# Engineering a nanobody against a bacterial DUF2442 domain-containing protein

Target, a DUF2442 domain-containing protein: MLLEVKSAKYDKKYRIALCFNDGYEAMIDLENILMNESRSVFQPLRSQEYFKTFSVKFNTICWDNEADFAPEFLYDLAKNSSLRR

Starting nanobody binder, numbered sequentially along the chain: QVQLVESGGGLVQAGGSLRLSCAASGITFSNSWMAWYRQDPGKQRALVARIFTSGIITYDDSVKGRFTISRDNAKNTVHLQMNSLKPEDTAVYYCNAFLLDTNEDYWGQGTQVTVSS

The predicted pose of the binder on its target:
Amino acid sequence: MLLEVKSAKYDKKYRIALCFNDGYEAMIDLENILMNESRSVFQPLRSQEYFKTFSVKFNTICWDNEADFAPEFLYDLAKNSSLRR
Amino acid sequence: QVQLVESGGGLVQAGGSLRLSCAASGITFSNSWMAWYRQDPGKQRALVARIFTSGIITYDDSVKGRFTISRDNAKNTVHLQMNSLKPEDTAVYYCNAFLLDTNEDYWGQGTQVTVSS
């Protein structure tokens, strides 16, 4: 099954609540990813006002400047950083 | 038509407790993320607690251990149990529903919580 982001809601700072097409729900935090990312397309996302303008398109979260994240990346981030132990 | 009706706000002394309730109608409640937000004068609404459809819960760090969010899908209600209240908890609290089918937000009219020292 190909992973897809079904729903997403901005919470605060760089945190986004996600629901995937397999029903998995999680809060992710992209702060560390964005602060360590050097690629130019991601630099505007460091602004929280721009970051929160994402939308769900093409089965993932996307910004108007064409920045996006692979659903598999988001899923792995959620699984590794939140409720695991 | 979507309606979210908050209740349970009021004036309480520091160290006291309040229980906020939100009754929802006109939405597919079981397929909605439910949350409580607060708003301070001159500021944007801020997430206090969210409960996902799966029952997973997230809290703002300032309220962890003191506040508990819960939902009752049979009654279409969400609650916020607020314990060990502090004066800095004073704010207008809003019930929020985020519908997973439409990615749309709905908001209640808000309930005032005032914590006196």

All structures and effects on binding are computed predictions, not measurements.

## Mutant 1: Phe52Lys

Phe52, in the binder's CDR2 loop, rests against target Ala17 and Glu25. For this binder, Phe52Lys is predicted to hinder binding severely.

The mutant cannot be placed reliably on the target, so its contacts are unknown. Although a glutamate is nearby, trading a packed ring for a charge probably costs more than ion pairing could repay. The starting design remains the running best.

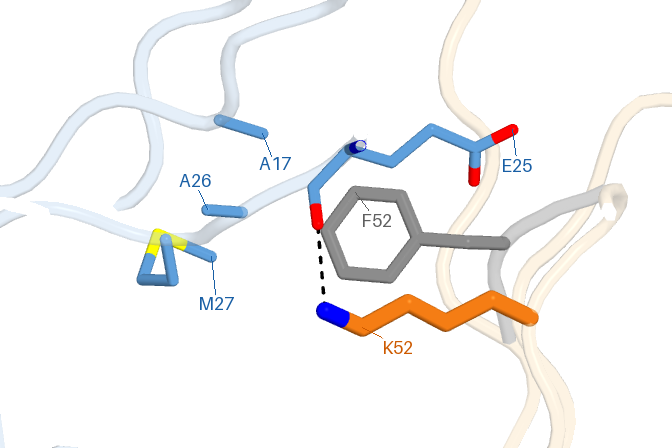
Phe52Lys with target Ala17, Glu25, Ala26 and Met27, showing the old side chain in gray, the new in orange and the target in blue. Only one of the repeated predictions is pictured each time, with dashes for its possible hydrogen bonds; the text goes by what most predictions agree on, which may be fewer bonds.

## Mutant 2: Leu100Trp

Leu100 in CDR3 only grazes target Ser7, Cys19 and Glu25. If Leu100Trp were made, binding would probably be badly compromised.

The tryptophan lies against target Lys6 and Cys19 and makes a backbone hydrogen bond to target Ser7, but binder Asn103 loses its own bond to that serine. The bulky ring may disturb the neighboring part of CDR3. Leucine stays.

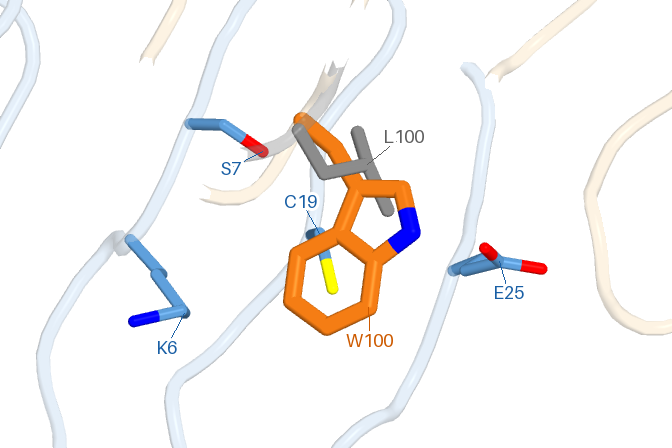
Leu100Trp with target Lys6, Ser7, Cys19 and Glu25.

## Mutant 3: Ser54Asn

Ser54 in CDR2 hydrogen-bonds to target Glu25 through both backbone and side chain. Against the running best, Ser54Asn is predicted to give a better binder.

Asn54 scarcely reaches the glutamate, but binder Thr53 now packs against it, and binder Asp60 settles against target Lys12. The benefit may therefore come from a closer fit elsewhere. This mutant becomes the running best.

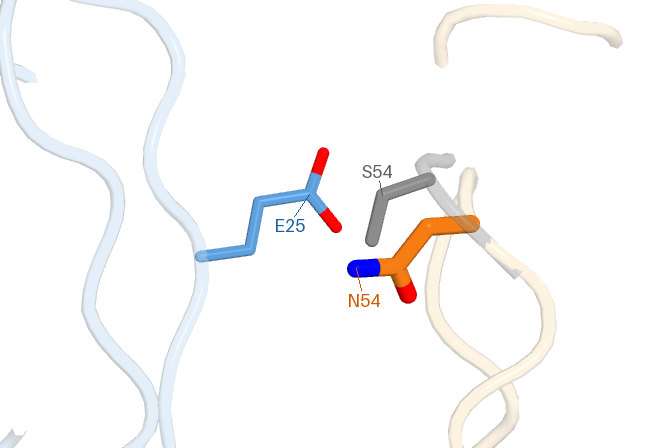
Ser54Asn with target Glu25.

## Mutant 4: Leu100Ala

In the running best, binder Leu100 leans on target Cys19. The Leu100Ala mutant shows reduced binding in the prediction.

Alanine keeps that contact and adds a backbone bond to target Ser7, while binder Tyr37 and Ala46 gain contacts. However, binder Asn103 loses its hydrogen bonds to target Lys6 and Ser7. Both a larger and a smaller residue disturb Asn103, suggesting that leucine helps position the loop. The change is dropped.

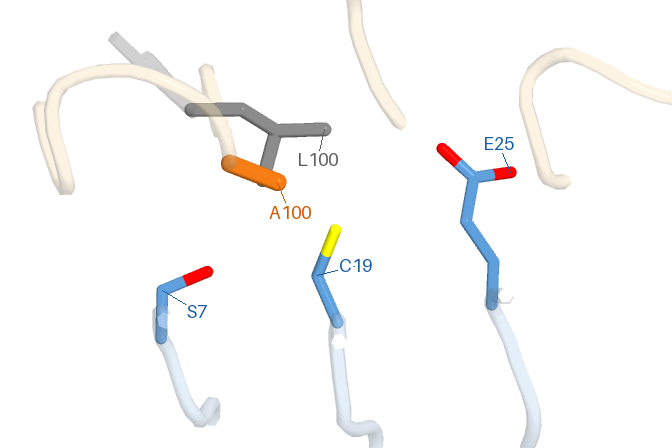
Leu100Ala with target Ser7, Cys19 and Glu25.

## Mutant 5: Phe52Leu + Ile57Val

In CDR2, Phe52 now touches target Ala17, Glu25 and Ala26, while Ile57 has no lasting target contact. Once Phe52Leu + Ile57Val is made, the binder is expected to grip more tightly than the running best does.

Leu52 keeps target Glu25 and Ala26 but gives up Ala17. Binder Trp33 gains packing against target Ala8, and binder Arg50 and Asn54 bond to the backbones of target Tyr10 and Glu25, respectively. A smaller hydrophobic residue may let its neighbors approach, although this mutant cannot separate the two changes. Both are carried forward.

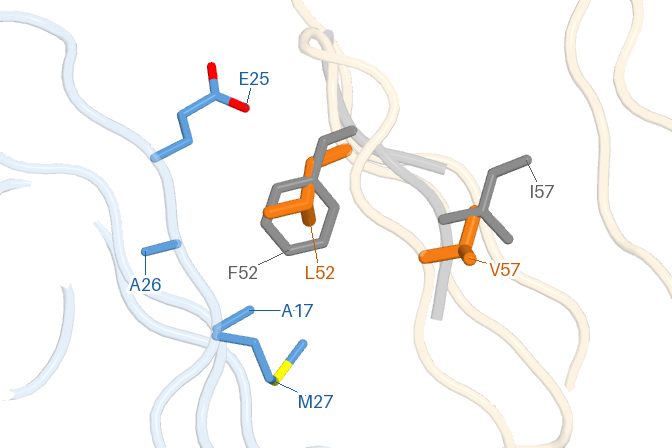
Phe52Leu + Ile57Val with target Ala17, Glu25, Ala26 and Met27.

## Mutant 6: Asp101Leu

Asp101 in CDR3 has no steady partner on the target. As modelled, Asp101Leu renders the binder neither appreciably more nor less sticky.

Leucine finds no partner either, so the added hydrophobic surface presumably goes unused. A salt bridge between binder Asp61 and target Arg15 disappears at no evident cost. The running best keeps Asp101.

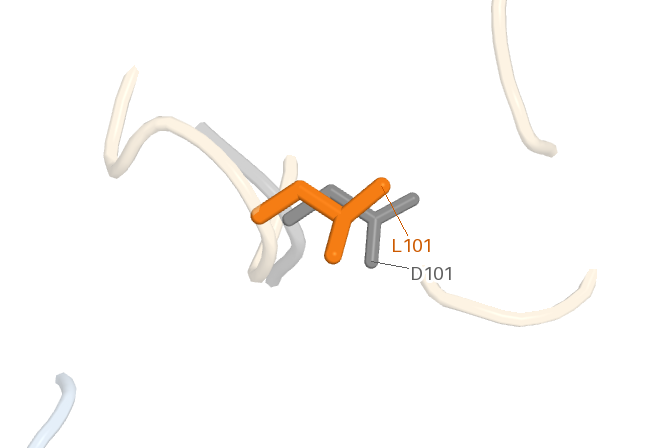
Asp101Leu, with no target residue near enough to draw.

## Mutant 7: Asn31Arg

Asn31 in CDR1 makes no persistent contact with the target. For this binder, Asn31Arg is predicted to be roughly binding-neutral.

Arginine also stays unengaged, which probably explains why its charge matters little. Binder Trp33 loses its contact with target Ala8. The change is not adopted here.

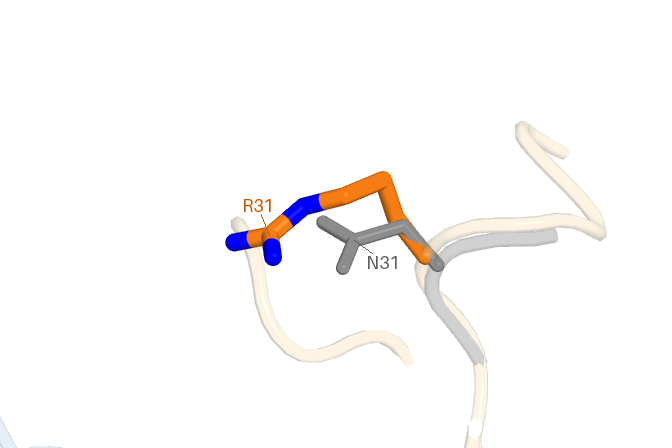
Asn31Arg, with no target residue close enough to show.

## Mutant 8: Leu52Gln + Thr53Gly + Asp105Glu

In CDR2, Leu52 touches target Glu25 and Ala26, and Thr53 holds the same glutamate by packing and hydrogen bonds. Asp105 in CDR3 forms a salt bridge with target Lys9. If Leu52Gln + Thr53Gly + Asp105Glu were made, binding would probably be greatly weakened.

Glu105 preserves the bridge and Gln52 bonds to the backbone of target Ala26, but Gly53 retains only a backbone bond to target Glu25. Binder Thr58 also leaves target Met27. Lost CDR2 side-chain contacts are a plausible cause, though no single change can be blamed. None is kept.

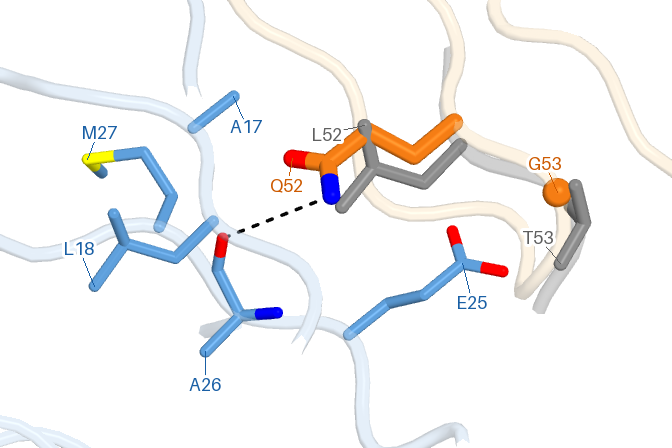
Leu52Gln + Thr53Gly with target Ala17, Leu18, Glu25, Ala26 and Met27.

## Mutant 9: Asn31Arg + Thr58Ser + Leu99Gly

Thr58 in CDR2 sits against target Asp11 and Met27, whereas Asn31 in CDR1 and Leu99 in CDR3 lack stable contacts. Against the running best, Asn31Arg + Thr58Ser + Leu99Gly is predicted to yield a stronger binder.

Ser58 hydrogen-bonds to target Asp11 and Arg15, while Arg31 and Gly99 have no regular partners. Some contacts lapse, including that of binder Leu52 with target Glu25. A small hydroxyl side chain plausibly suits the charged patch, but an effect of Gly99 on loop shape cannot be excluded. All three changes enter the running best.

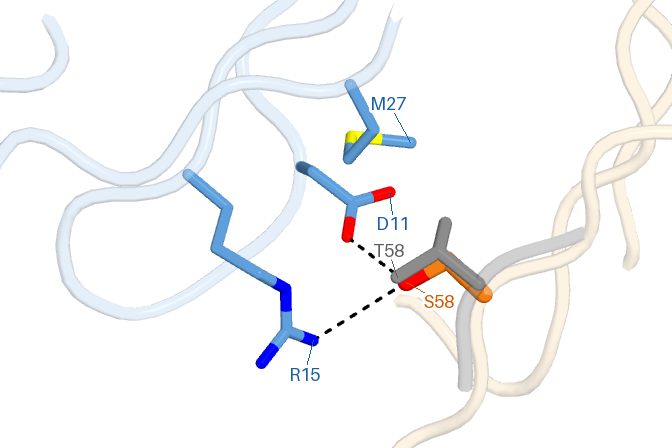
Thr58Ser with target Asp11, Arg15 and Met27.

## Mutant 10: Arg50Gln + Leu52Glu

Arg50 in CDR2 forms a salt bridge with target Asp11 and bonds to the backbone of target Tyr10. Binder Leu52 rests on target Ala26. Once Arg50Gln + Leu52Glu is made, the binder is expected to grip far more loosely.

The binder shifts on the target, and Gln50 merely brushes target Lys9. Glu52 pairs with target Arg85 but lies close to the like charge of target Glu25. Lost attraction and new repulsion probably both contribute. Both changes are discarded.

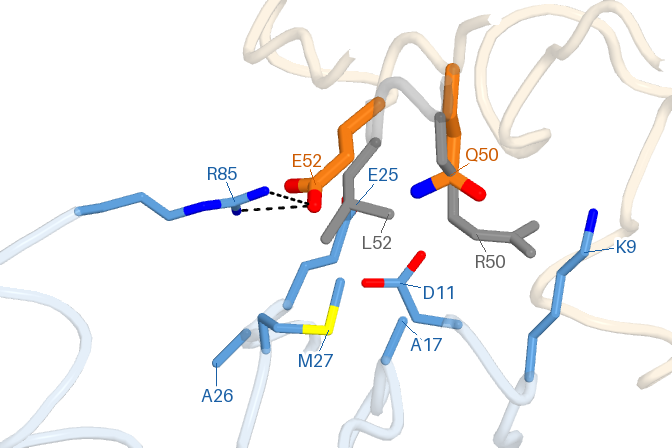
Arg50Gln + Leu52Glu with target residues including Lys9, Asp11, Glu25 and Arg85.

## Mutant 11: Arg50His + Phe98Leu + Leu100Ser

Binder Arg50 engages target Tyr10 and Asp11. In CDR3, Phe98 lies against target Lys9, and Leu100 contacts target Ser7 and Cys19. In the computed complex, Arg50His + Phe98Leu + Leu100Ser renders the binder much less sticky.

His50 touches target Asp11 without arginine's salt bridge or hydrogen bond, and Leu98 makes only glancing contacts. Ser100 keeps leucine's partners and adds a bond to target Glu25. The losses at binder positions 50 and 98 may outweigh this gain, but the effects are not separable. The running best stands.

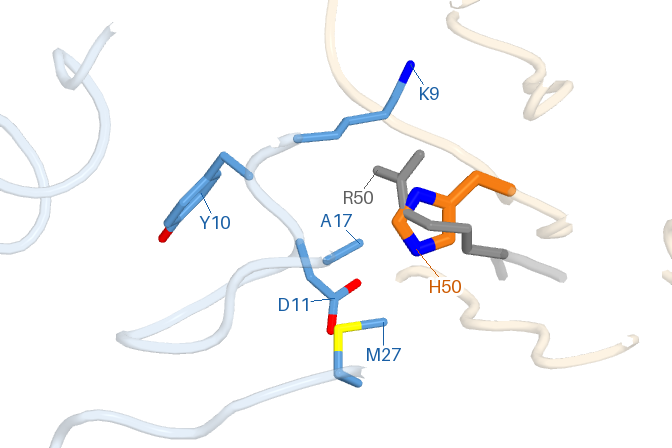
Arg50His with target Lys9, Tyr10, Asp11, Ala17 and Met27.

## Mutant 12: Thr53Pro + Tyr59Asn + Leu100Met

In CDR2, Thr53 hydrogen-bonds to target Glu25, and Tyr59 makes a backbone bond to target Arg15. Binder Leu100 meets target Ser7 and Cys19. For this binder, Thr53Pro + Tyr59Asn + Leu100Met is predicted to hinder binding greatly.

Proline, lacking both a hydroxyl and a backbone NH, touches target Glu25 without bonding to it. Asn59 loses the backbone bond and only skims target Lys12, while Met100 adds packing against target Glu25. The missing hydrogen bonds offer a likely explanation, though no change is isolated. All three are set aside.

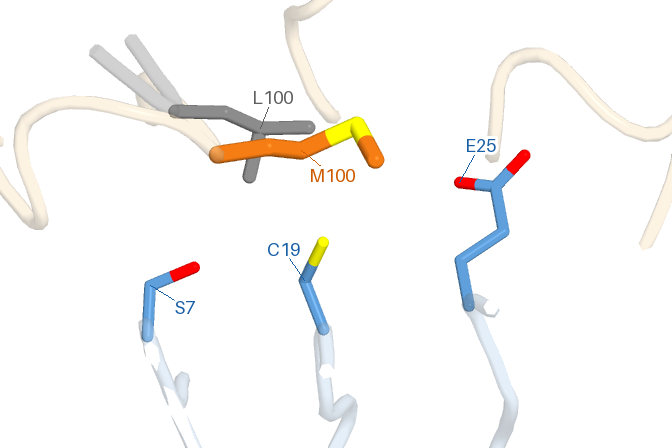
Leu100Met with target Ser7, Cys19 and Glu25.

## Mutant 13: Asn54Tyr

Asn54 in CDR2 hydrogen-bonds to the backbone of target Glu25. If Asn54Tyr were made, binding would probably be compromised.

Tyrosine lies against the glutamate but does not make the bond. A compact amide seems to fit this polar site better than a large ring does, and Asn54 is retained.

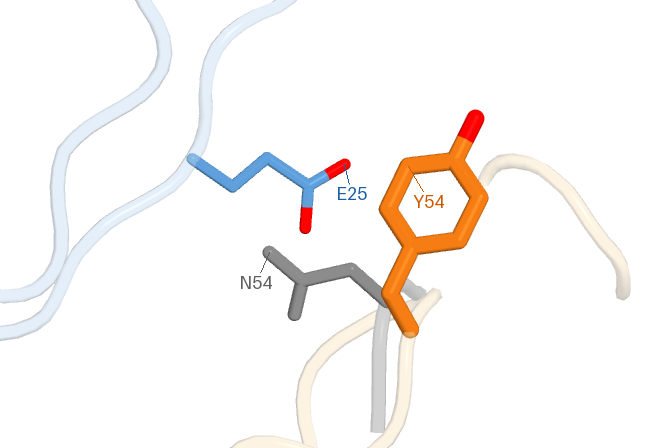
Asn54Tyr with target Glu25.

## Mutant 14: Leu52Phe

Binder Leu52 touches target Ala26, and Leu52Phe restores the starting residue. This mutant shows reduced predicted binding.

Phenylalanine reaches more of the target, covering Ala17, Glu25, Ala26 and Met27. Yet binder Trp33 loses target Ser7 and Ala8, and binder Arg50 loses its bond to target Tyr10. The ring apparently gains contacts at its neighbors' expense. Because Val57 is unchanged, this comparison isolates a preference for leucine that mutant 5 could only suggest. Leu52 stays.

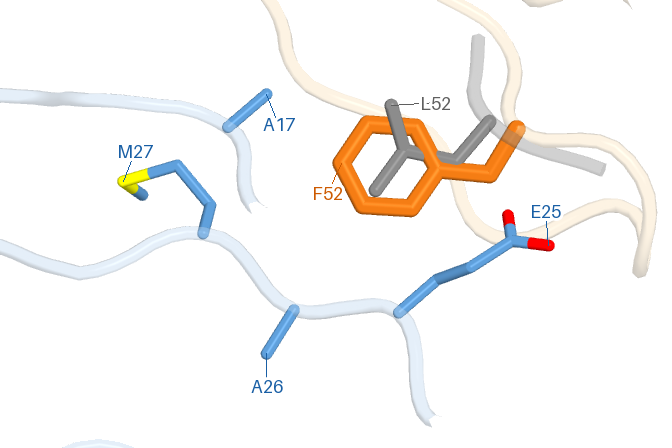
Leu52Phe with target Ala17, Glu25, Ala26 and Met27.

## Mutant 15: Ser58Gly + Leu100Phe

Binder Ser58 bonds to target Asp11 and Arg15, and binder Leu100 contacts target Ser7 and Cys19. Once Ser58Gly + Leu100Phe is made, the binder is expected to hold the target more loosely than the running best does.

Glycine forfeits serine's hydrogen bonds. Phe100 additionally reaches target Glu25, but binder Asn103 loses its bond to the backbone of target Lys6. The missing hydroxyl, the larger ring or both could be responsible. Neither change is kept.

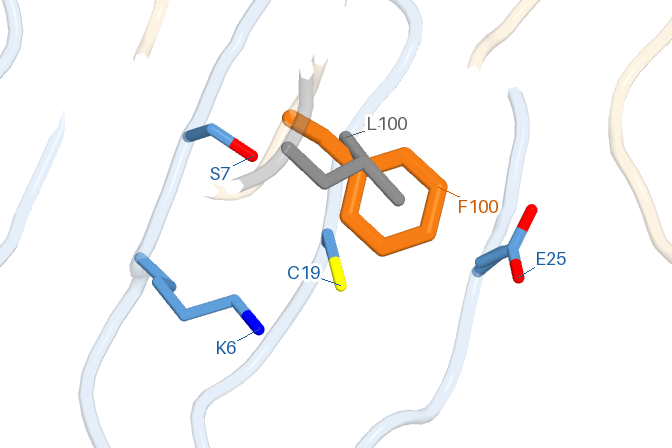
Leu100Phe with target Lys6, Ser7, Cys19 and Glu25.

## Mutant 16: Asn54Arg + Ser58Lys + Phe98Tyr

Binder Asn54 bonds to target Glu25, binder Ser58 bonds to target Asp11 and Arg15, and binder Phe98 rests on target Lys9. As modelled, Asn54Arg + Ser58Lys + Phe98Tyr makes the binder far less sticky.

Tyr98 preserves the packing, but Arg54 hardly engages the target. Lys58 brings positive charge beside target Arg15, whose backbone bond from binder Tyr59 disappears. Repulsion and lost hydrogen bonds probably act together, and the changes are rejected.

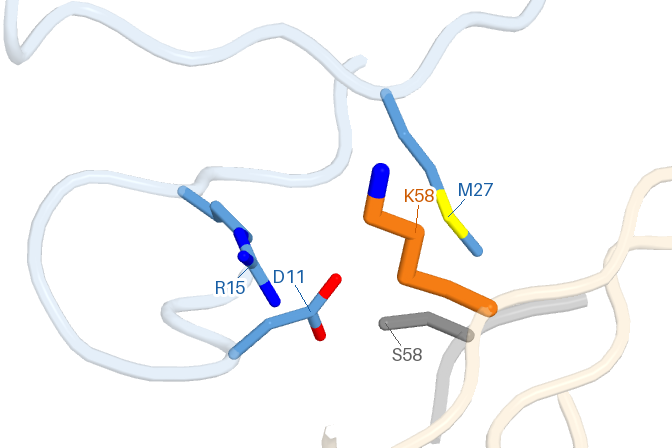
Ser58Lys with target Asp11, Arg15 and Met27.

## The resulting design

The best design overall is mutant 9, which carries Asn31Arg + Phe52Leu + Ser54Asn + Ile57Val + Thr58Ser + Leu99Gly. It is predicted to bind far better than the starting nanobody, and its interface is modelled with confidence.

Final sequence: QVQLVESGGGLVQAGGSLRLSCAASGITFSRSWMAWYRQDPGKQRALVARILTNGIVSYDDSVKGRFTISRDNAKNTVHLQMNSLKPEDTAVYYCNAFGLDTNEDYWGQGTQVTVSS

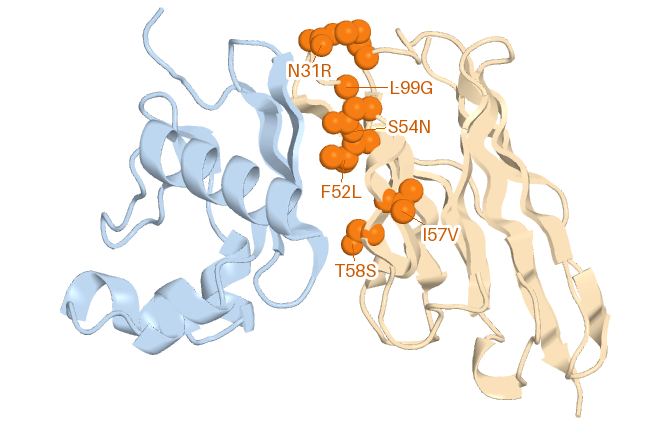
The whole final complex, with the target pale blue, the binder pale orange and the side chains that differ from the start as orange spheres.

## What this target wants from a binder

The predictions favor a binder that covers the target's strands and pairs with their charged side chains. The large ring of binder Trp33, never varied here, spans target Ser7 to Lys9 and Ala17 to Cys19 and bonds to target Glu25. Binder Arg50 supplies a positive charge for target Asp11, while binder Asp60, Asp61 and Asp105 pair with target Lys12, Lys13 and Lys9, respectively.

In CDR2, the predictions favor a medium-sized hydrophobic leucine at 52 and compact hydrogen-bonding residues nearby: Thr53 and Asn54 for target Glu25, and Ser58 for target Asp11 and Arg15. In CDR3, they favor an aromatic ring at 98 against target Lys9 and leucine at 100, with Asn103 bonded to target Lys6 and Ser7. The preferences at binder positions 50, 53, 58 and 98 are less certain because they rest on combined changes.

The predictions disfavor charge at binder position 52, positive charge beside target Arg15, rings at binder positions 52, 54 and 100, and trimming Leu100 to alanine. A side chain that touches more of the target can still lower predicted binding when its neighbors lose their hold.